# Mutating a helical minibinder against a Flavobacteriaceae SRPBCC protein

A tryptophan, displaying its broad ring from a β-strand, is the most distinctive residue of this site on an SRPBCC family protein from Flavobacteriaceae. The site also takes in neighbouring strands and loops rich in valine, leucine and isoleucine.

Target sequence: MPTILLESEINSDVKTCFDLARNIDILKESLKRTNEIPVAGKTSGLIAKGEWISWEANHFGVVQHLTTKIVAFDSPNYFVNEMVLGVFKSYRHEHIFEEKGDITIMTDRFIFECPYGILGKLVDWLFMKRYITKLLKSRVKILKFIAESENATDYTSPYLSPMREV

Starting binder, 65 residues: SDSPAMRAAKRAHARAEEAVSRRFFRDLREGAGSDPALLEQALRDMMEVVARFLPEFVRILREDQ

The predicted pose of the binder on its target:
């Protein structure tokens, strides 16, 4: 099974990073470039254990859906989302947060399996790993920018509107 | 652990996914098109299967909450 491990240093505290990584409004922003929108489930705010979200990508006549659910949740250290419905055979994304002095080390461990036989003809697993790694790096870049900004706390409260003009 | 409804929905989705895979490999063996065209069609069929099952999965997820 292909595994992607991406480690990032973020100049913010562990609780802030944990909450930003599960903030659907930030995920929406990071997914604008790939034209993905949430269509069902927890479509805004801070997603937590047992909650789920369905995404729709609508790109030049190709419609793709992905539904994931939070299956493990240990704030501020760790959460996991797994695929419930999508084109993968399996999909697990582990989010790990460690305090190191004044910064957070955020680790993304992404484990996936393609449908038997179909994707094996087109896609070297190495090309799929590179593509998914690029998507993860893009999401981390946006999360890191917000986490290191003065607006980070706008996205960590369950009772406040998370999207303000910056 | 999945509810009985979720397990049934996952089995039905898996059967539909397997049908797409079987059709792809049949068409490949029979030379029904070029390999890239057959694979593109199989990927589109997989996406259509997911789209077809989404309303049922959403309903079950809401009920299981």
């Amino acid at each position: 099974m292909p595994t992607i491990l991406l480690e990032s240093e973020i100049n913010s505290d562990v609780k802030t990073c944990f909450d930003l990584a599960r903030n659907i409004d930030i995920l929406k922003e990071s997914l604008k470039r790939t034209n993905e929108i949430p269509v069902a489930g927890k479509t805004s705010g801070l997603i937590a254990k047992g909650e789920w979200i369905s995404w729709e990508a609508n790109h030049f006549g190709v419609v793709q859906h992905l539904t994931t659910k939070i299956v493990a949740f240990d704030s501020p250290n760790y959460f996991v989302n797994e695929m419930v419905l999508g084109v993968f055979k399996s999909y697990r994304h582990e989010h790990i947060f460690e305090e190191k002095g004044d910064i957070t080390i955020m680790t993304d461990r992404f484990i996936f399996e393609c449908p038997y036989g179909i994707l094996g003809k087109l896609v070297d697993w190495l090309f799929m790993k590179r593509y998914i790694t690029k998507l993860l790096k893009s999401r981390v870049k946006i999360l890191k920018f917000i986490a290191e900004s003065e607006n980070a706390t706008d996205y960590t409260s369950p009772y406040l509107s998370p999207m303000r003009e910056v | 652990s999945d509810s009985p409804a979720m397990r049934a929905a996952k089995r039905a989705h898996a059967r539909a996914e397997e049908a797409v895979s079987r059709r792809f490999f049949r068409d490949l063996r029979e030379g029904a098109g070029s390999d890239p065209a057959l694979l593109e069609q199989a990927l589109r069929d997989m996406m259509e299967v997911v789209a077809r099952f989404l309303p049922e999965f959403v309903r079950i997820l809401r009920e299981d909450q």

The binder began with two helices lying across this surface. All structures and binding effects here came from computation rather than measurement. Each design was made from the running best and compared with it, and mutations were carried forward only where I say so. Mutated positions always belong to the binder.

## L to I at position 43, R to F at position 62

Against the target, this variant was predicted to perform far worse than the running best, then the starting binder. L43 had rested against target L119, and R62 against target W52. The variant could not be placed reliably on the target, so there were no new contacts to explain the drop or apportion blame.

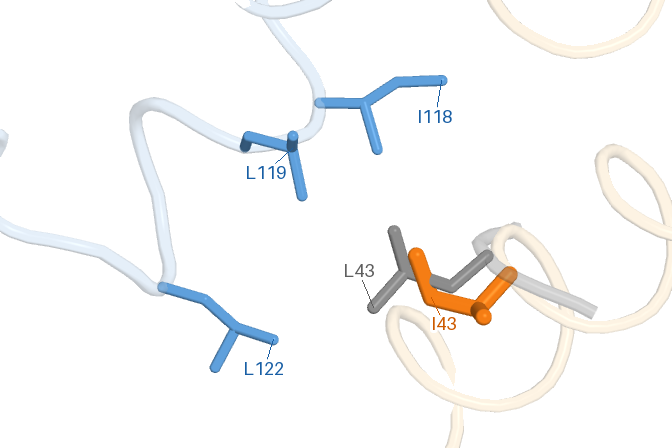
L to I at position 43, overlaid on the earlier pose near target I118, L119 and L122, with the old side chain gray, the new one orange and target residues blue. Each close-up shows one of several predicted models, with close polar atoms joined by dashes; the text follows the consensus of the predictions, so the two can differ.

## A to V at position 42

A to V at position 42 appeared to have little effect on predicted binding. Valine met target I118 just as alanine had. Binder M47 picked up target Q64 while binder L43 lost target L119, so the extra bulk seemed tolerated without offering a net gain.

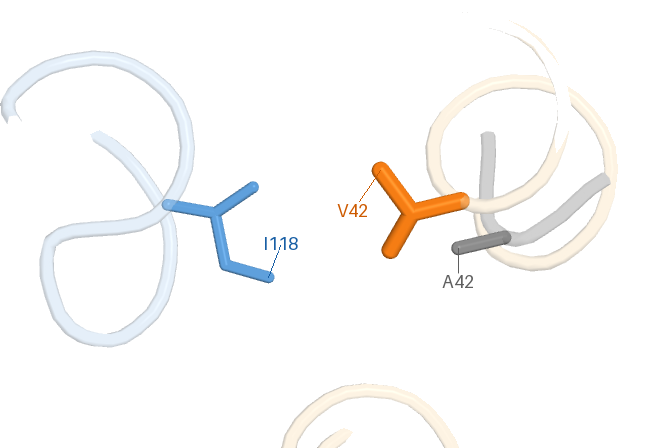
A to V at position 42, beside target I118.

## E to M at position 17

With E to M at position 17, predicted recognition of the target was better. The glutamate in the first helix had only grazed target V87 and F88, whereas methionine settled against V87 and Y116. Binder E18 and M46 also gained contact with target Y116, and binder S21 hydrogen-bonded to its backbone. A flexible, nonpolar side chain probably suited this greasy patch better than a carboxylate that is costly to bury. This design became the running best.

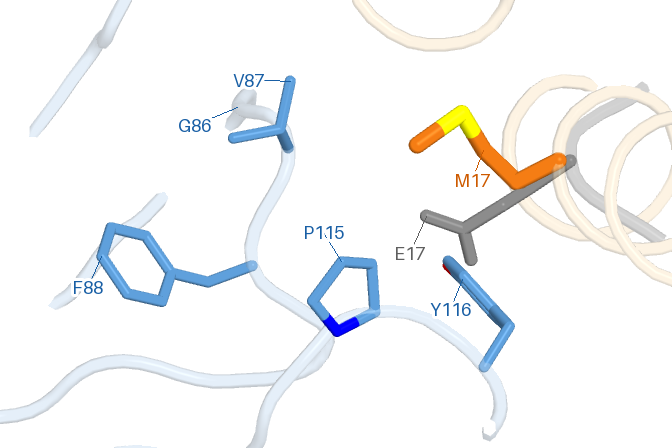
E to M at position 17, with target V87, F88 and Y116.

## F to Y at position 25, L to F at position 39

This variant performed on par with the running best in the predictions. Y25 kept the phenylalanine's contacts with target G117 and I118 and added a hydrogen bond to the G117 backbone. F39 lay against target I118 and L119, as leucine had. The new bond may have been worth little more than the water it displaced.

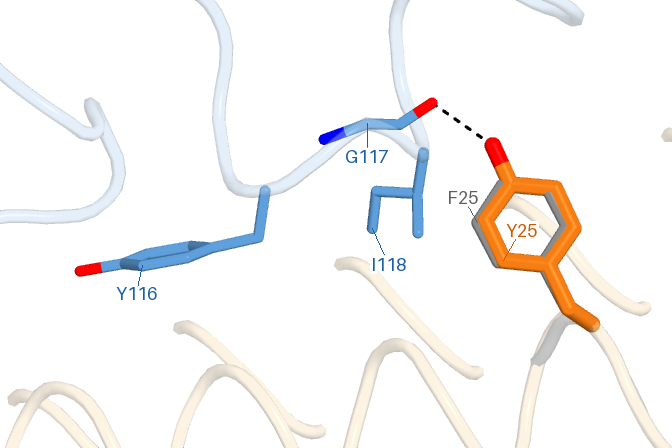
F to Y at position 25, near target Y116, G117 and I118.

## F to L at position 24, L to I at position 54

Together, these mutations appeared to impair modelled binding severely. F24 had leaned on target I118, which the smaller leucine scarcely reached. I54 retained target H65 and L85, and binder S21 gained side-on contact with target Y116. Reduced cover over I118 was a plausible cause, but isoleucine's branching near the helix backbone could also have contributed.

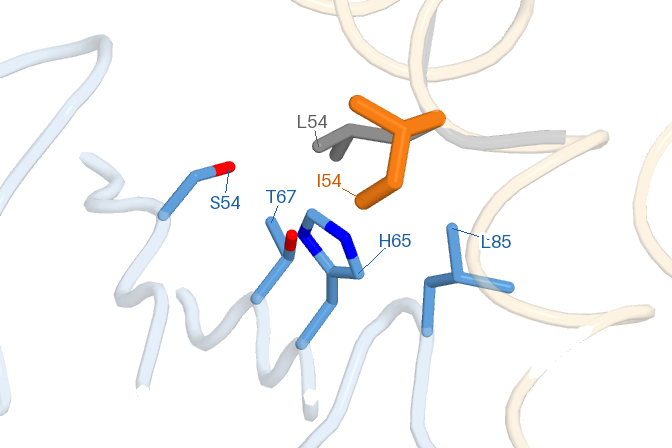
L to I at position 54, among target S54, H65, T67 and L85.

## L to V at position 39

In the variant with L to V at position 39, predicted recognition was intact, with no clear gain. The shorter side chain gave up target I118 and L119 and touched L122 instead. This position seemed able to find hydrophobic company in more than one way.

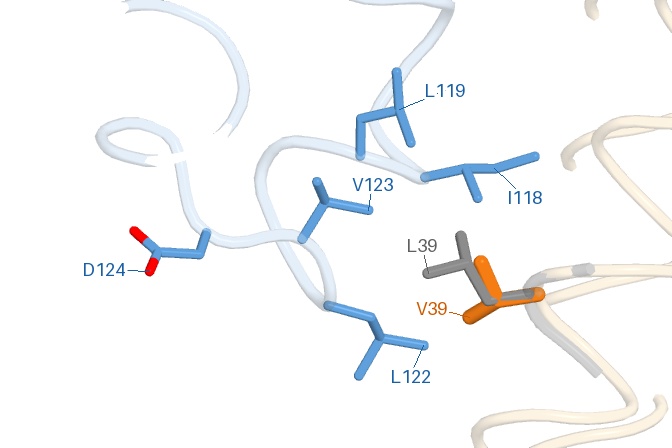
L to V at position 39, near target I118, L119 and L122.

## F to Y at position 57

The variant with F to Y at position 57 was computed to perform far worse than the running best. Both rings sat against target V84 and L85, and the only contact lost was between binder L39 and target L119. That hardly explained so large a drop. My inference was that the hydroxyl was poorly accommodated beside these nonpolar side chains.

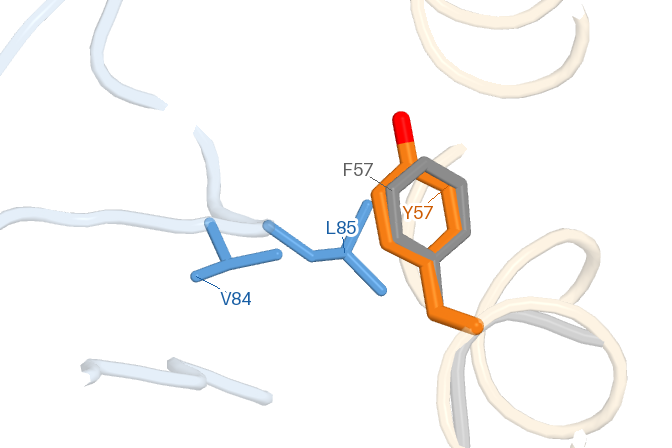
F to Y at position 57, against target V84 and L85.

## L to R at position 54, L to Y at position 61

This pair appeared to impair predicted binding drastically. L54 had nestled against target H65 and L85, and L61 against target W52, but the variant had no dependable docked arrangement. A buried charge at 54 or a crowding ring at 61 could have been responsible.

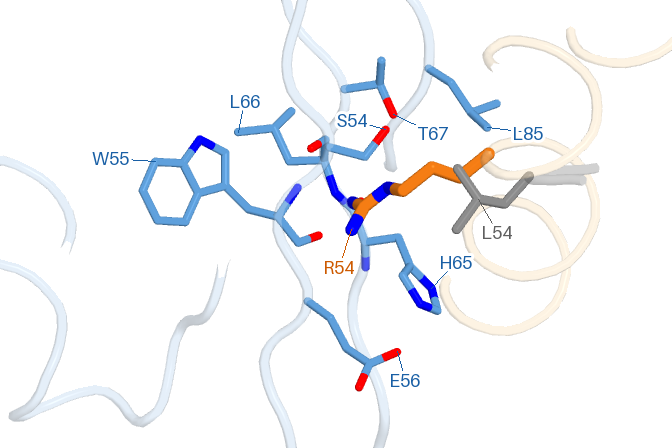
L to R at position 54, superimposed on the earlier pose near target S54, H65, T67 and L85.

## D to Y at position 35, V to T at position 50

In this variant, computed recognition of the target was better. D35 had made no lasting contact, whereas tyrosine reached target K121 and D124 and hydrogen-bonded to D124. T50 kept target L85 and G86 but let go of H65 and V87. Binder K10 gained target V84 and binder S21 gained target Y116, while binder F53 drew back from target L85.

Tyrosine can lay its ring along a lysine and donate a hydrogen bond to an aspartate, making it an appealing explanation, though neither mutation was tested alone. Both joined M17 in the running best.

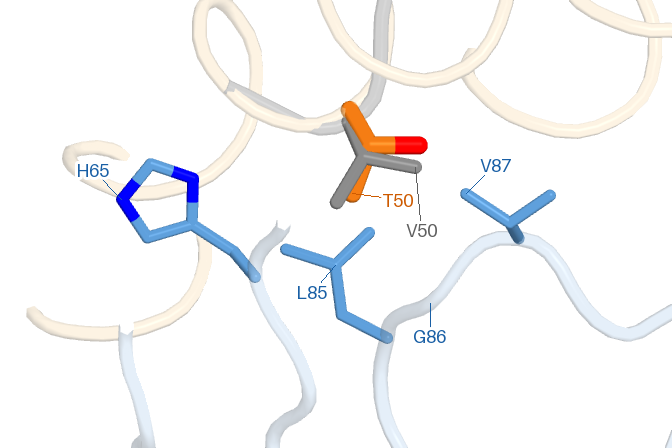
V to T at position 50, with target H65, L85, G86 and V87.

## Y to W at position 35, F to S at position 53

Against the target, this variant was predicted to do worse than the running best. Tryptophan, lacking the hydroxyl, held on to neither target K121 nor D124. S53 touched target L85, which F53 had only brushed, and smaller contacts shifted elsewhere. Losing the tyrosine's grip was a likely cost, though the serine may have shared the blame.

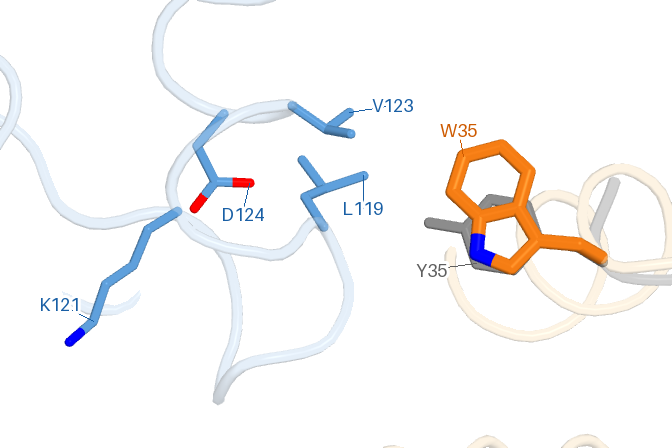
Y to W at position 35, near target K121 and D124.

## M to A at position 47, L to I at position 54

These mutations appeared to weaken predicted binding. M47 had stretched across target V62 and Q64, which alanine could barely reach. I54 kept target H65 but lost L85. Binder L39 and L43 also left target I118, and binder V58 left target A40. Despite new contacts from binder S21 and F53, the second helix seemed less well seated.

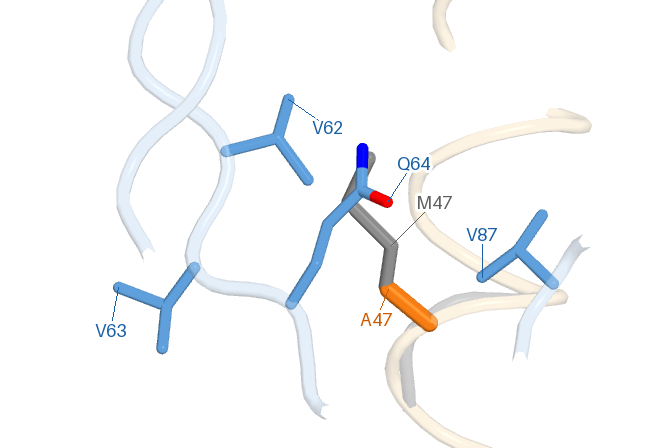
M to A at position 47, facing target V62, V63, Q64 and V87.

## K to F at position 10, E to T at position 18

With these mutations, modelled recognition was far poorer. K10 had lain against target V84 and E18 against target Y116, and the variant yielded no trustworthy complex. Long charged side chains can pack through their methylene groups while keeping their tips in water, something a rigid ring or a short threonine might not have reproduced.

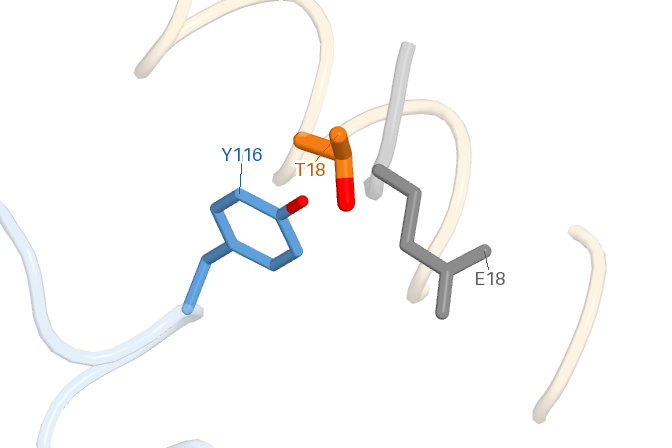
E to T at position 18, beside target Y116.

## M to Q at position 46

The variant with M to Q at position 46 performed worse than the running best in the predictions. Methionine had spanned target P115, Y116 and I118, but glutamine kept only I118. Binder Y35 also lost target K121 and its hydrogen bond to D124. The two side chains are similar in length, so the polar amide was probably the problem against this hydrophobic loop.

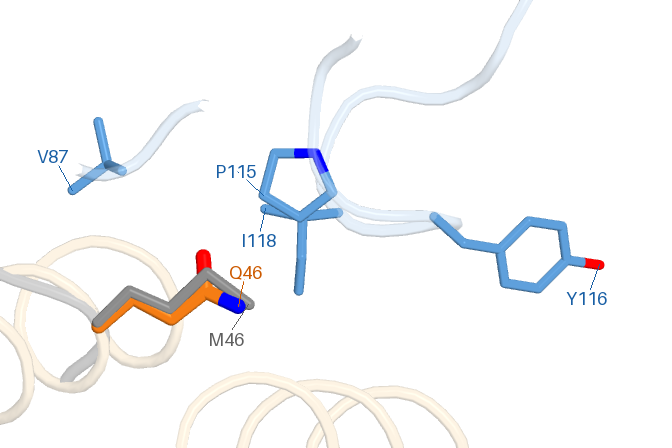
M to Q at position 46, with target P115, Y116 and I118.

## A to K at position 32, L to H at position 54

This pair appeared to leave predicted binding about where it was. Neither residue at loop position 32 engaged the target steadily. H54 preserved contact with target H65 and L85, and both touched and hydrogen-bonded to target S54. Binder F25 and L43 lost target I118, while binder S21 gained it. A polar ring evidently could fit at 54, perhaps because it found a partner.

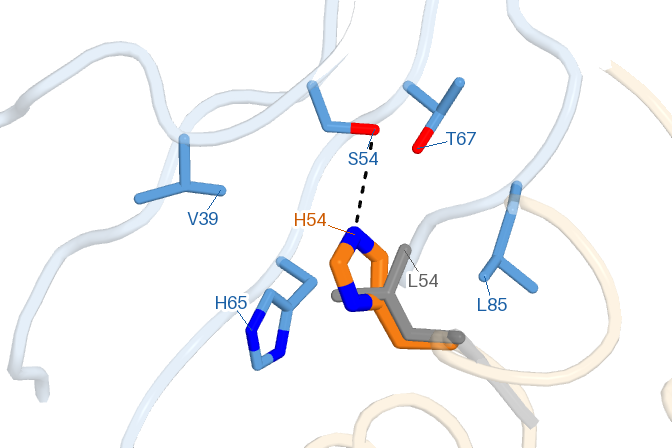
L to H at position 54, among target S54, H65 and L85.

## H to L at position 13, E to Q at position 18

In this variant, predicted recognition was much poorer. L13 still met target L85, and Q18 still met target Y116. Binder M17 lost target V87 and binder L43 lost target I118, while binder S21 gained I118 and binder R44 reached target F60. The binder may have shifted, but the contacts gave no clear reason for so large a loss.

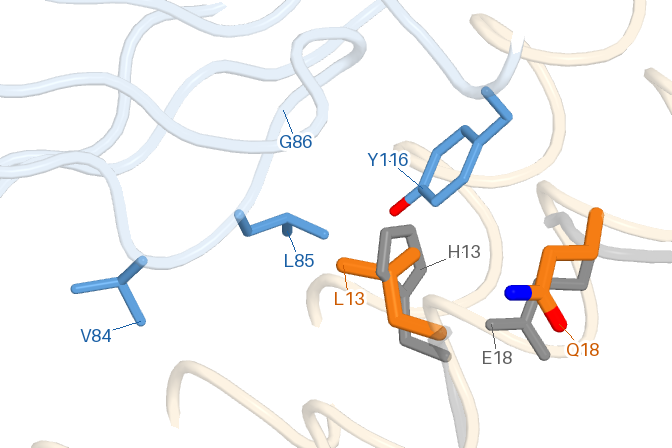
H to L at position 13 and E to Q at position 18, with target L85 and Y116.

## K to H at position 10

The variant with K to H at position 10 was computed to perform worse than the running best. Histidine traded the lysine's packing against target V84 for a hydrogen bond to its backbone. Binder Y35 gained a bond to the target I118 backbone, and binder S21 lost its packing against target Y116. The added bonds apparently did not repay the lost packing.

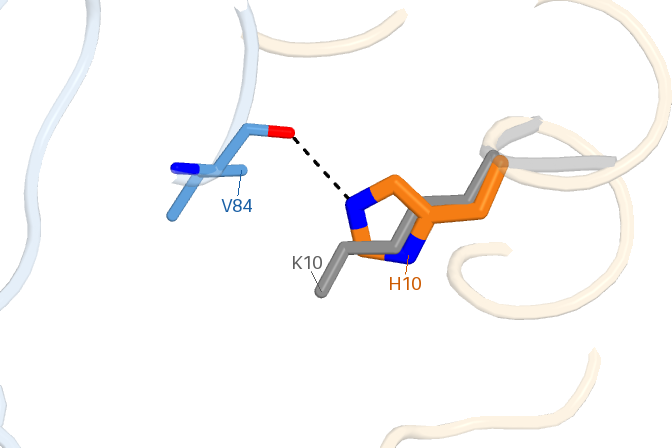
K to H at position 10, next to target V84.

## L to I at position 43, F to Y at position 57

These mutations appeared to impair predicted binding. L43 had pressed on target I118, which isoleucine only skimmed. Y57 kept target V84 and L85, while binder K10 lost V84 and binder Q65 gained a hydrogen bond to target W52. The result agreed with the earlier penalty for Y57 alone, and it left the isoleucine's share unresolved.

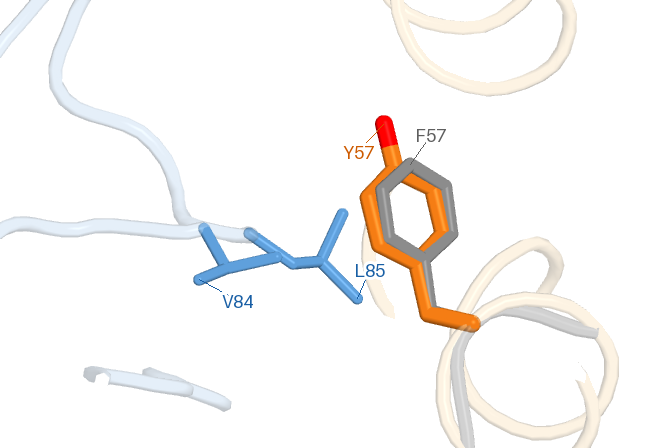
F to Y at position 57, shown with target V84 and L85.

## A to P at position 42, R to Q at position 44

With this pair, modelled recognition was poorer. P42 made fuller contact with target I118 than alanine had, and position 44 remained only marginally in touch with target V62. Binder A14 and S21 gained contacts, but binder Y35 lost target K121 and D124, and binder L39 lost target I118. Proline lacks a backbone NH and may have distorted the second helix.

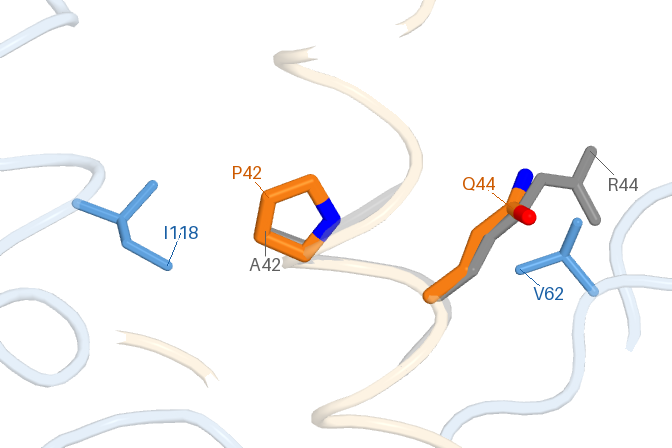
A to P at position 42 and R to Q at position 44, near target I118 and V62.

## What this target wants from a binder

The best design overall carried E to M at position 17, D to Y at position 35 and V to T at position 50. It had a confidently modelled interface and was predicted to bind far better than the starting binder.

Final sequence: SDSPAMRAAKRAHARAMEAVSRRFFRDLREGAGSYPALLEQALRDMMEVTARFLPEFVRILREDQ

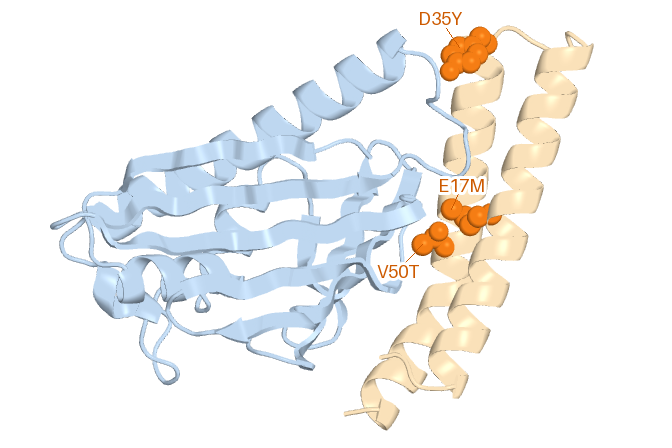
The final complex, with the target pale blue, the binder pale orange and the side chains that differ from the start as orange spheres.

The predictions favored nonpolar cover over the target's P115 to L119 loop and nearby V87. Methionines at binder positions 17 and 46 had the most direct support, with F24, F25 and L43 gathered around target I118. Beside them, the favored design used Y35 to reach target K121 and D124, although that gain was never separated from T50.

Along the strands, the predictions favored F57 and a long, flexible K10 against target V84. Binder M47 covered target V62 and Q64, and position 54 accepted leucine or histidine against target H65 and L85. Binder V58, L61 and R62 surrounded target W52, but none was changed alone.

Valine was tolerated at 39 and 42. The clearest things to avoid were tyrosine at 57, glutamine at 46 and histidine at 10. Paired mutations also cast suspicion on smaller side chains at 24 and 47, isoleucine at 43 or 54, replacing E18, and proline within the helix. Extra hydrogen bonds did not by themselves improve predicted binding, and both favored designs extended packing onto more of the target.